# Mutational analysis of a minibinder against an acyl-CoA thioesterase

The target was an acyl-CoA thioesterase from Alphaproteobacteria.

Target sequence: MTSRTDFAFLFPLRVRWAECDGQGIVFNANYFAFYDHAIWEWTRALGYRTWETAPQFVTAHAECDFKAPARFDDELLIGVRVARFGTKSMEVRTAVFRGEETLNIGKLNYVYVSAGTVEPAAIPADLIDRVTAFERVKPERK

Starting binder sequence: MKRYIELEVKKEGLEKEGYRIPVDPLSENPSLGEVAEVLKEKYPEVFKNPDYTIKLTFDRDYDIED

In silico complex, binder last:
């Protein structure tokens, strides 16, 4: 069970009408956009100040389990943490909370690429160390 | 050659439904935000209800279990 307390990083987000259907329910596809934004904000929290200097990853797989809807004007918290590192890959877990209620859970797989390329490369050890120091639940190694 | 992101949707009690999202064969994998925009445009009815799982598999299938 995913708990809000598993996340050292929780990004606050207020649902806007543009993200909702005509009944004020968030389109489930928009949670991927919420994850993307929160992951950038998590990257900034690690100390990476600009897009150009941040480590570069490409998305390999994404999975989301939608449990309950968010609605217009809801105040959400988006949790982001790394659950596991492989040599070149990083499994990120996300969750969207409204208070203590979990609305959805994401499992995202990213692959590290060298700056200026799309070629997979080993994740720098200093990045792994930074993430491990930051996270409340420590990432596993594969 | 055409390039796709594979989308699977599984609602409880129903068969899995598969969809393909075309992407530029020469581009990098799109961001999750870019995917979200395509999904809203092309498959708005697929994403209106809770209680289902979505899986996205990108055509550039990197080894994620390395």
């Amino acid at each position: 069970m995913t708990s809000r307390t598993d996340f050292a990083f929780l990004f606050p987000l207020r649902v806007r009408w543009a993200e909702c259907d005509g009944q004020g329910i968030v389109f489930n596809a928009n949670y991927f956009a919420f994850y993307d934004h929160a992951i950038w904000e998590w990257t900034r929290a690690l100390g990476y100040r600009t897009w150009e200097t941040a480590p570069q990853f490409v998305t390999a797989h994404a999975e989301c389990d939608f449990k309950a809807p968010a609605r217009f004007d809801d105040e959400l918290l988006i949790g982001v943490r790394v659950a596991r590192f492989g040599t070149k890959s990083m499994e990120v877990r996300t969750a969207v909370f409204r208070g203590e209620e979990t609305l959805n859970i994401g499992k995202l797989n990213y692959v590290y690429v060298s700056a200026g390329t799309v070629e997979p490369a080993a994740i720098p050890a200093d990045l792994i160390d930074r993430v491990t120091a930051f996270e409340r639940v420590k990432p596993e190694r594969k | 050659m055409k390039r796709y992101i594979e989308l699977e949707v599984k609602k409880e009690g129903l068969e899995k439904e598969g969809y393909r999202i075309p992407v530029d064969p020469l581009s990098e994998n799109p961001s999750l935000g870019e995917v979200a925009e395509v999904l809203k445009e092309k498959y708005p009815e697929v994403f209106k209800n809770p209680d289902y799982t979505i899986k996205l598999t990108f055509d550039r299938d990197y080894d994620i279990e390395d």

All structures and effects on binding were computed with a model, and none was measured.

## Round 1: p.Tyr52Lys

Binder Tyr52, in a strand, formed a backbone-to-backbone hydrogen bond with target Phe66. Following p.Tyr52Lys, the binder was predicted to bind more tightly than the starting design, and it became the incumbent. Lys52 kept the same bond, while a few contacts elsewhere disappeared. The contacts did not explain the gain.

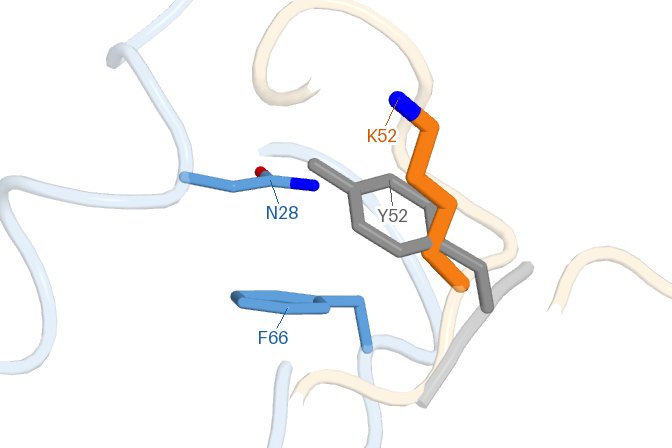
The p.Tyr52Lys site with target Asn28 and Phe66, showing the old side chain in gray, the new one in orange and target residues in blue. Here and below, any dashes link polar atoms that lie close in one sampled model; the text goes by what most predictions agree on, which may be fewer bonds.

## Round 2: p.Glu28Trp + p.Leu32Ile

Binder Glu28, in a loop, grazed target Val118, and helical Leu32 packed against target Phe32, Asp36 and Leu108. The binder carrying both mutations matched the incumbent in predicted binding and was not retained. Trp28 reached target Val58 and Val118, and Ile32 added target Tyr35 and Thr59, but this wider contact brought no evident net benefit.

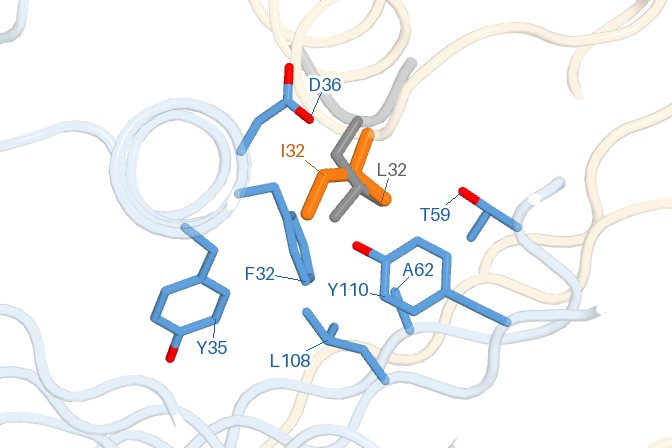
The p.Leu32Ile site with target Phe32, Tyr35, Asp36, Thr59 and Leu108.

## Round 3: p.Phe47Leu + p.Lys52Ala

Binder Phe47, in the helix, packed against target Asn28 and Ala29 and shared a backbone hydrogen bond with the former. Binder Lys52 paired with the backbone of target Phe66. In this variant, predicted recognition of the target equalled that of the incumbent, which stayed. Leu47 lost the packing, but both positions kept backbone bonds, suggesting that their main chains mattered more than their side chains.

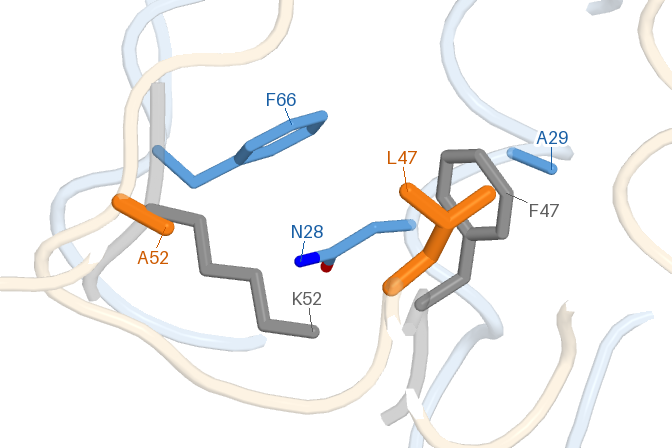
The p.Phe47Leu + p.Lys52Ala sites with target Asn28, Ala29 and Phe66.

## Round 4: p.Lys52Tyr + p.Thr57Gln

Binder Lys52 bonded to the backbone of target Phe66, while Thr57, further along the strand, only brushed target Ala60 and His61. The pair was expected to weaken the complex and was dropped. Tyr52 kept its bond, and Gln57 formed one with the backbone of target Ala60. Restoring tyrosine undid round 1, which could account for the decline, although the separate effect of Gln57 remained unknown.

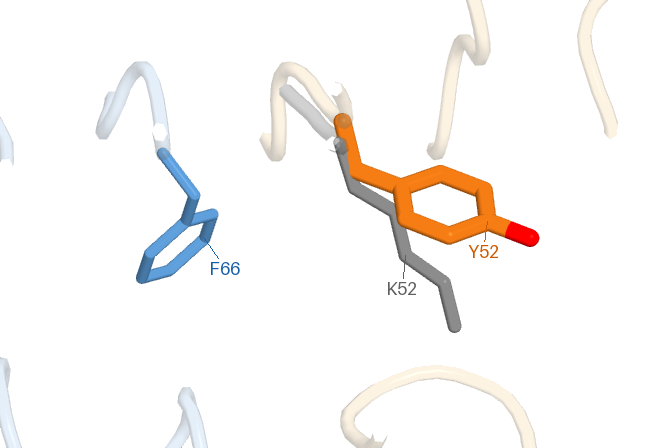
The p.Lys52Tyr site with target Phe66.

## Round 5: p.Lys55Tyr + p.Tyr62Trp

Binder Lys55, in the strand, lay against target Glu63, and loop residue Tyr62 against target Val58, Ala60 and Val111. After these mutations, the binder was predicted to bind less tightly than the incumbent, and both were discarded. Tyr55 added target His61, while Trp62 exchanged target Ala60 and Val111 for Pro120. The larger indole may have fitted this nonpolar patch poorly, but neither mutation was tested alone.

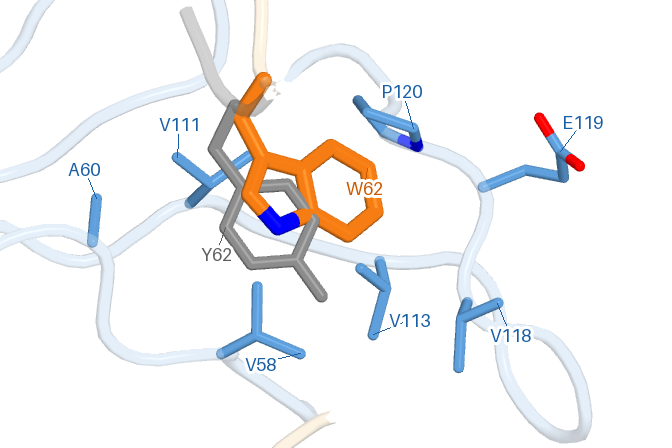
The p.Tyr62Trp site with target Val58, Ala60, Val111 and Pro120.

## Round 6: p.Asp51Val

Binder Asp51, in the loop preceding the strand, made only marginal contact with target Phe66 and Lys67. The binder carrying p.Asp51Val far outperformed the incumbent in predicted binding and replaced it. Val51 packed against target Asn28 and Phe66. Binder Ile54 also reached target Asn28, whereas binder Phe47 lost its hold on that residue. A small hydrophobic side chain probably suited the aromatic neighbor better than a carboxylate, which is costly to remove from water.

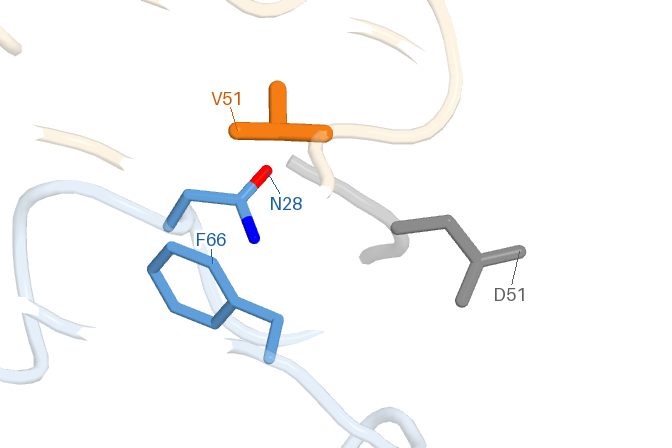
The p.Asp51Val site with target Asn28 and Phe66, the old binder being overlaid on the new pose.

## Round 7: p.Phe47Val + p.Lys52Trp

Binder Phe47 now only skirted target Asn28 and Ala29, and Lys52 still paired with target Phe66. Modelled recognition by the double variant was on a par with that of the incumbent, which was kept. The backbone of Val47 bonded to target Asn28, and Trp52 preserved the strand pairing. This tolerance of tryptophan argued against ring bulk as the explanation for round 1.

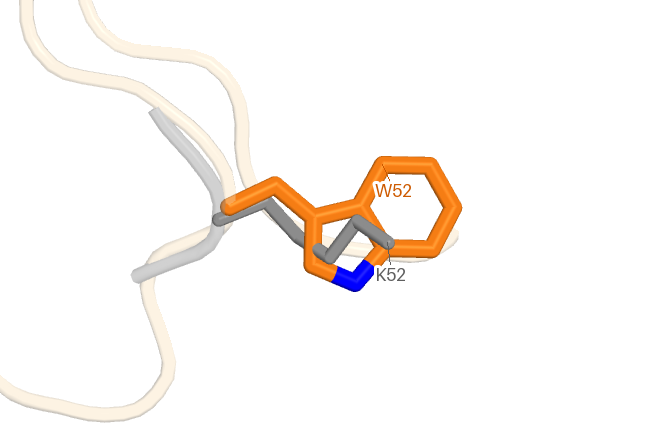
The p.Lys52Trp site, with no target residue near enough to be drawn.

## Round 8: p.Pro44Ala + p.Lys55Ile

Binder Pro44, in the helix, had no stable target contact, and Lys55 rested on target Glu63. These mutations were expected to strengthen the complex, and both were carried forward. Ala44 still made no stable contact, while Ile55 packed against target His61 and Glu63. Binder Arg60 also reached target Val118. Alanine generally favors helices and isoleucine favors strands, so either could have steadied the binding conformation, and their contributions were not separated.

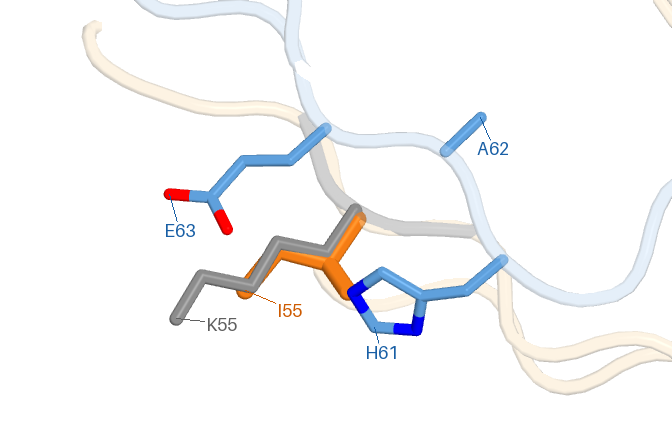
The p.Lys55Ile site with target His61, Ala62 and Glu63.

## Round 9: p.Phe47Val + p.Asp63Glu

Binder Phe47 lightly touched target Asn28, and loop residue Asp63 lightly touched target Ser89 and Val111. With both replaced, the binder was predicted to bind about as tightly as the incumbent, which remained. Val47 again made a backbone bond to target Asn28, and Glu63 of the binder had no lasting partner. Both side chains appeared peripheral to the interface.

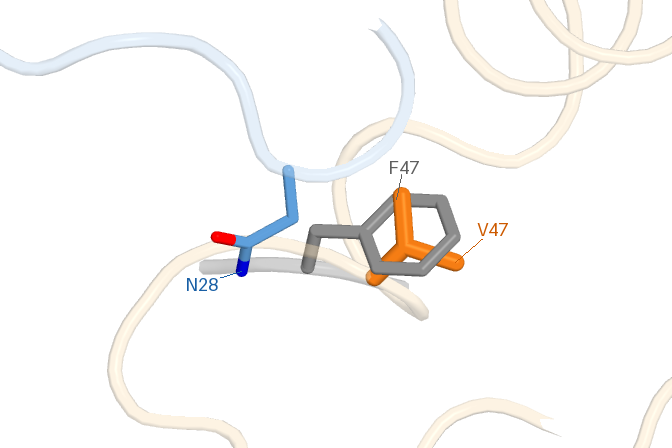
The p.Phe47Val site with target Asn28.

## Round 10: p.Leu32Ile + p.Leu39Phe

Binder Leu32 packed against target Phe32, Asp36, Thr59 and Leu108, and Leu39, in the same helix, against target Ala29. The binder carrying this pair was level with the incumbent in computed binding and was not adopted. Ile32 traded target Asp36 for Tyr35, while Phe39 had no steady contact. New packing by binder Ala36 and Lys40 may have offset that loss.

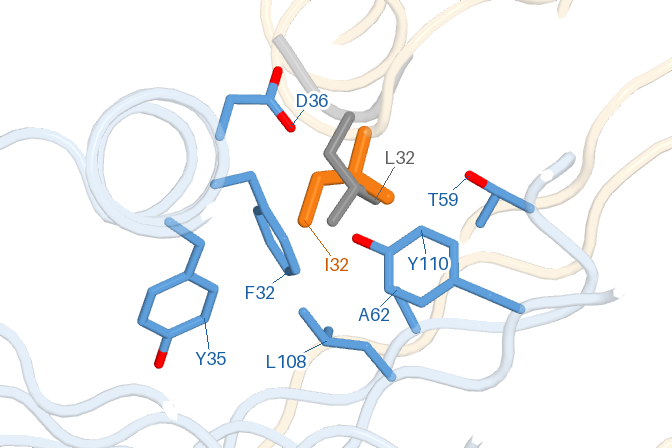
The p.Leu32Ile site with target Phe32, Tyr35, Asp36, Thr59 and Leu108.

## Round 11: p.Lys40Ile

Binder Lys40, in the helix, both packed against and hydrogen-bonded to target Asn30. In the p.Lys40Ile variant, predicted recognition was comparable to that of the incumbent, and lysine was kept. Ile40 gave up the bond but packed against target Ala29 and Asn30, so nonpolar contact apparently substituted for the polar one.

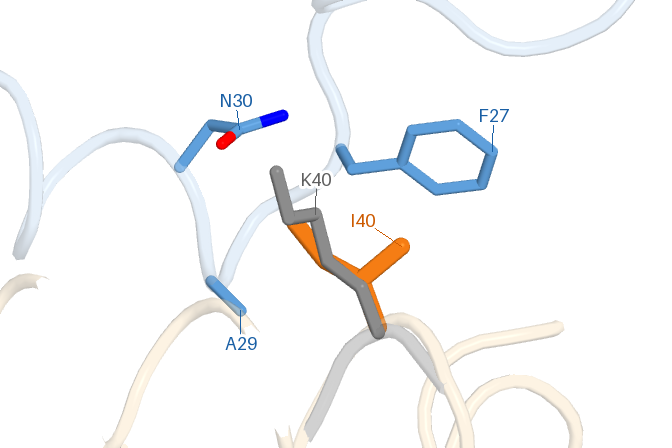
The p.Lys40Ile site with target Phe27, Ala29 and Asn30.

## Round 12: p.Glu37Lys

Binder Glu37, also helical, had no persistent contact with the target. The mutation was expected to leave the complex essentially unchanged and was not carried forward. Lys37 likewise found no partner, which probably explained why reversing the charge mattered so little.

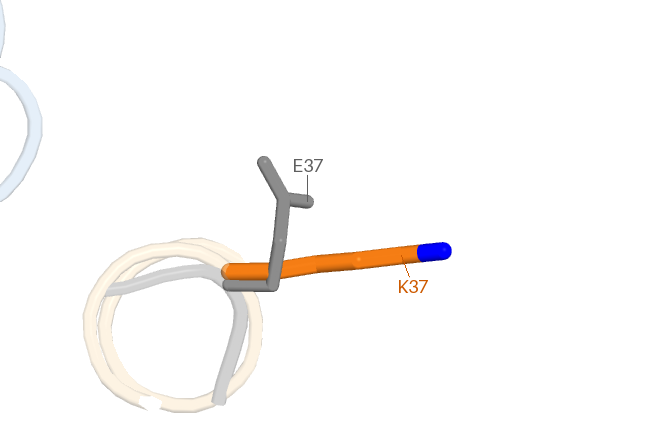
The p.Glu37Lys site, with no target residue close enough to be drawn.

## Round 13: p.Asn29Gln + p.Leu32Tyr

Binder Asn29, in a loop, bonded to the backbone of target Phe57 and packed against target Val58. Binder Leu32 contacted target Phe32, Asp36, Thr59 and Leu108. Following these mutations, predicted binding was weaker than for the incumbent, and the variant was set aside.

Gln29 lost the hydrogen bond but reached target Val118. Tyr32 spread over more of the target and bonded to the backbones of its Ala60, His61 and Asn109, while binder Leu56 lost its packing on target Ala62. Crowding by the ring or loss of the Asn29 bond might have outweighed the added contacts.

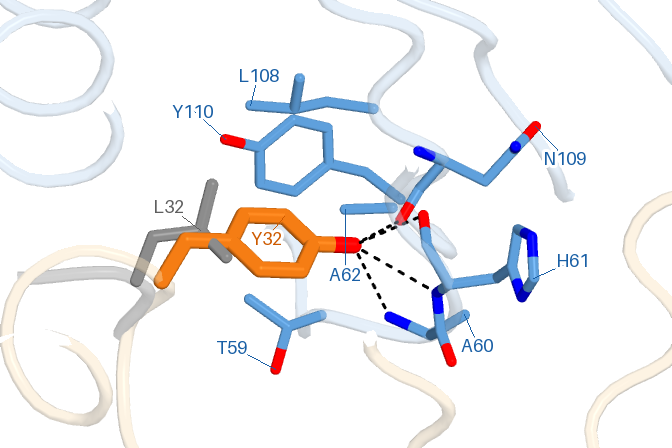
The p.Leu32Tyr site with target Thr59, Ala60, His61, Ala62, Leu108, Asn109 and Tyr110.

## Round 14: p.Pro30Thr

Binder Pro30, in the loop before the helix, made slight contact with target Thr59. The binder carrying p.Pro30Thr underperformed the incumbent in predicted binding, so proline stayed. Thr30 touched the target just as lightly, but binder Arg60 and Tyr62 both lost contact with target Val118. Proline restricts backbone motion and may have helped indirectly by holding the loop in shape.

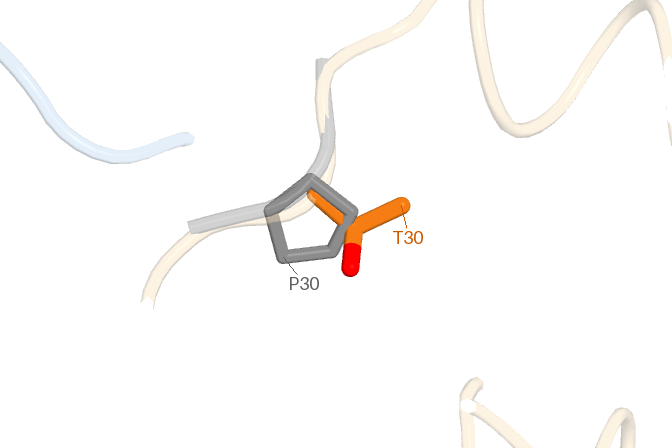
The p.Pro30Thr site, with no target residue within drawing range.

## Round 15: p.Leu39Phe

Binder Leu39 packed against target Ala29. In the p.Leu39Phe variant, modelled recognition was poorer than in the incumbent, which was retained. Phe39 still touched target Ala29, and binder Lys40, Ala44 and Phe47 gained contact with target Phe27, but binder Thr53 left target Glu63. The ring may have altered how the helix sat. The neutral result with Ile32 in round 10 suggested that any such cost depended on context.

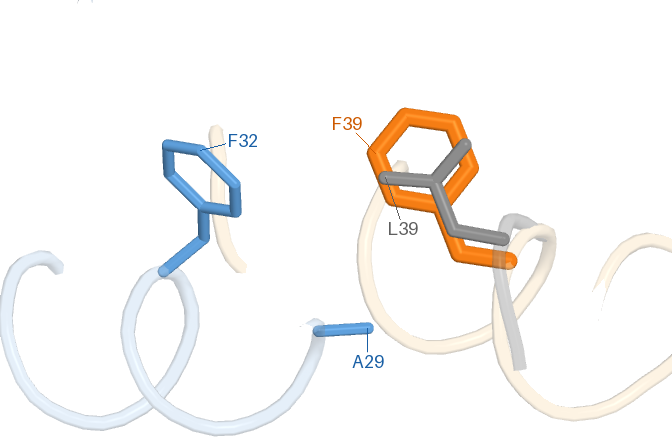
The p.Leu39Phe site with target Ala29 and Phe32.

## Round 16: p.Ile54Leu

Binder Ile54, in the strand, packed against target Phe32 and Phe66 and paired with the backbone of target Cys64. The mutation was expected to make little difference to the complex, and the incumbent stood. Leu54 preserved these interactions and added target Asn28. The aromatic pair seemed to accommodate either aliphatic isomer.

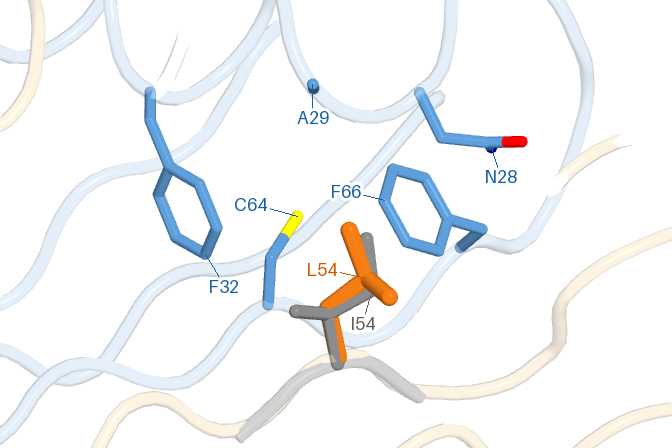
The p.Ile54Leu site with target Asn28, Ala29, Phe32, Cys64 and Phe66.

## Round 17: p.Leu39His

The target partner of binder Leu39 was again Ala29. Following p.Leu39His, the binder was predicted to bind less tightly than the incumbent, and leucine was retained. His39 made no stable contact, and binder Lys40, Leu56 and Arg60 each lost packing. Together with round 15, this suggested that an aliphatic side chain suited the methyl group of target Ala29 better than a flat ring, whether polar or not.

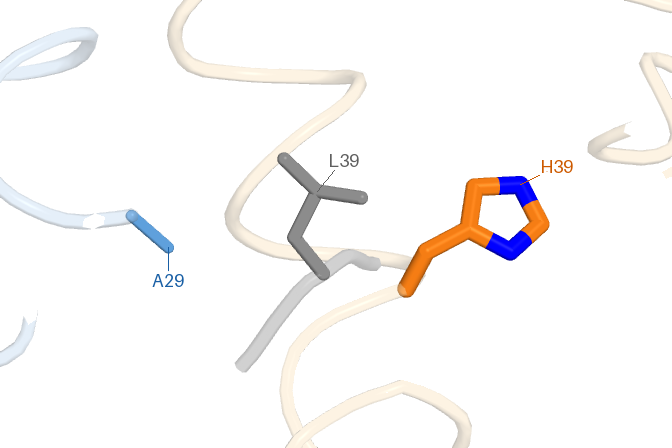
The p.Leu39His site with target Ala29.

## Round 18: p.Val51Asn + p.Thr53Ala

Binder Val51 packed against target Asn28 and Phe66, while Thr53, in the strand, packed against target Glu63 and hydrogen-bonded to target Asp65. The binder carrying both mutations fell far below the incumbent in predicted binding and was discarded. Asn51 kept only target Phe66, and Ala53, lacking a hydroxyl, merely grazed target residues 64 to 66. A polar residue at 51 was plausibly unfavorable, in line with round 6, but the loss of Thr53 could also have contributed.

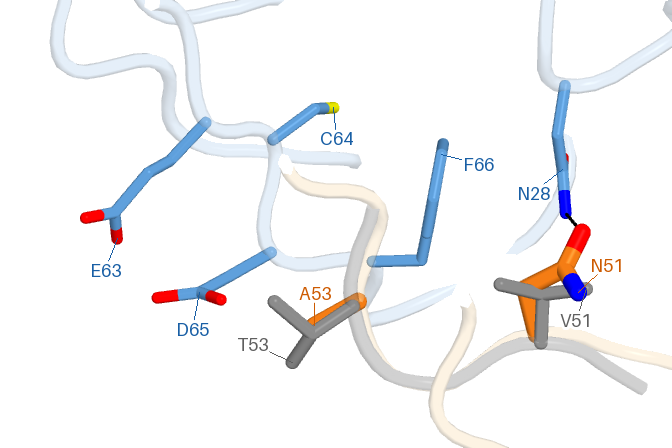
The p.Val51Asn + p.Thr53Ala sites with target Asn28, Glu63, Cys64, Asp65 and Phe66.

## Best design and requirements of the target

The best design emerged in round 8 and carried p.Pro44Ala + p.Asp51Val + p.Tyr52Lys + p.Lys55Ile. Its predicted binding far exceeded that of the starting design, and its interface was modelled with confidence.

Final binder sequence: MKRYIELEVKKEGLEKEGYRIPVDPLSENPSLGEVAEVLKEKYAEVFKNPVKTIILTFDRDYDIED

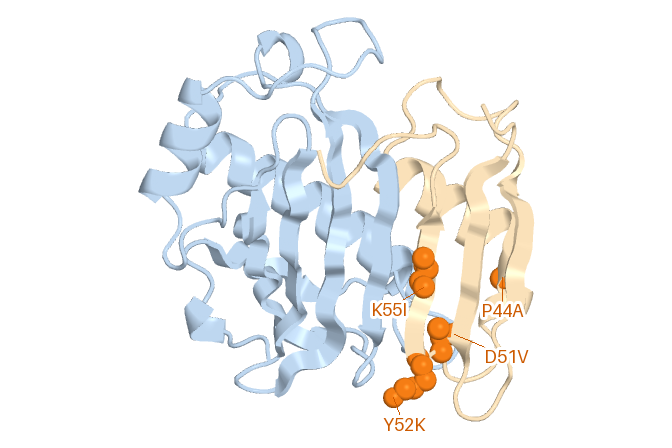
The whole final complex, with the target in pale blue, the binder in pale orange and side chains differing from the start as orange spheres.

The predictions favored a binder that paired with the target strand, with the backbones of binder residues 52, 54, 56 and 58 bonding to target Phe66, Cys64, Ala62 and Ala60, respectively. Hydrophobic side chains supported this pairing. The clearest preference was for valine over aspartate at binder position 51, beside target Asn28 and Phe66. Binder positions 32, 54 and 56 placed aliphatic residues against target Phe32, with leucine and isoleucine both tolerated at 32 and 54. Leucine was preferred at binder position 39, facing target Ala29, and proline at position 30.

Lysine was favored over tyrosine at binder position 52, for reasons that remained unclear. Evidence from paired mutations also supported keeping binder Asn29, Ala44, Thr53, Ile55 and Tyr62, whereas positions 37, 40 and 47 tolerated the replacements tried. The predictions argued against a polar or charged residue at binder position 51 and against rings at 39, and more tentatively against tyrosine at 32 or 55 and tryptophan at 62. Additional contacts alone did not reliably improve predicted binding.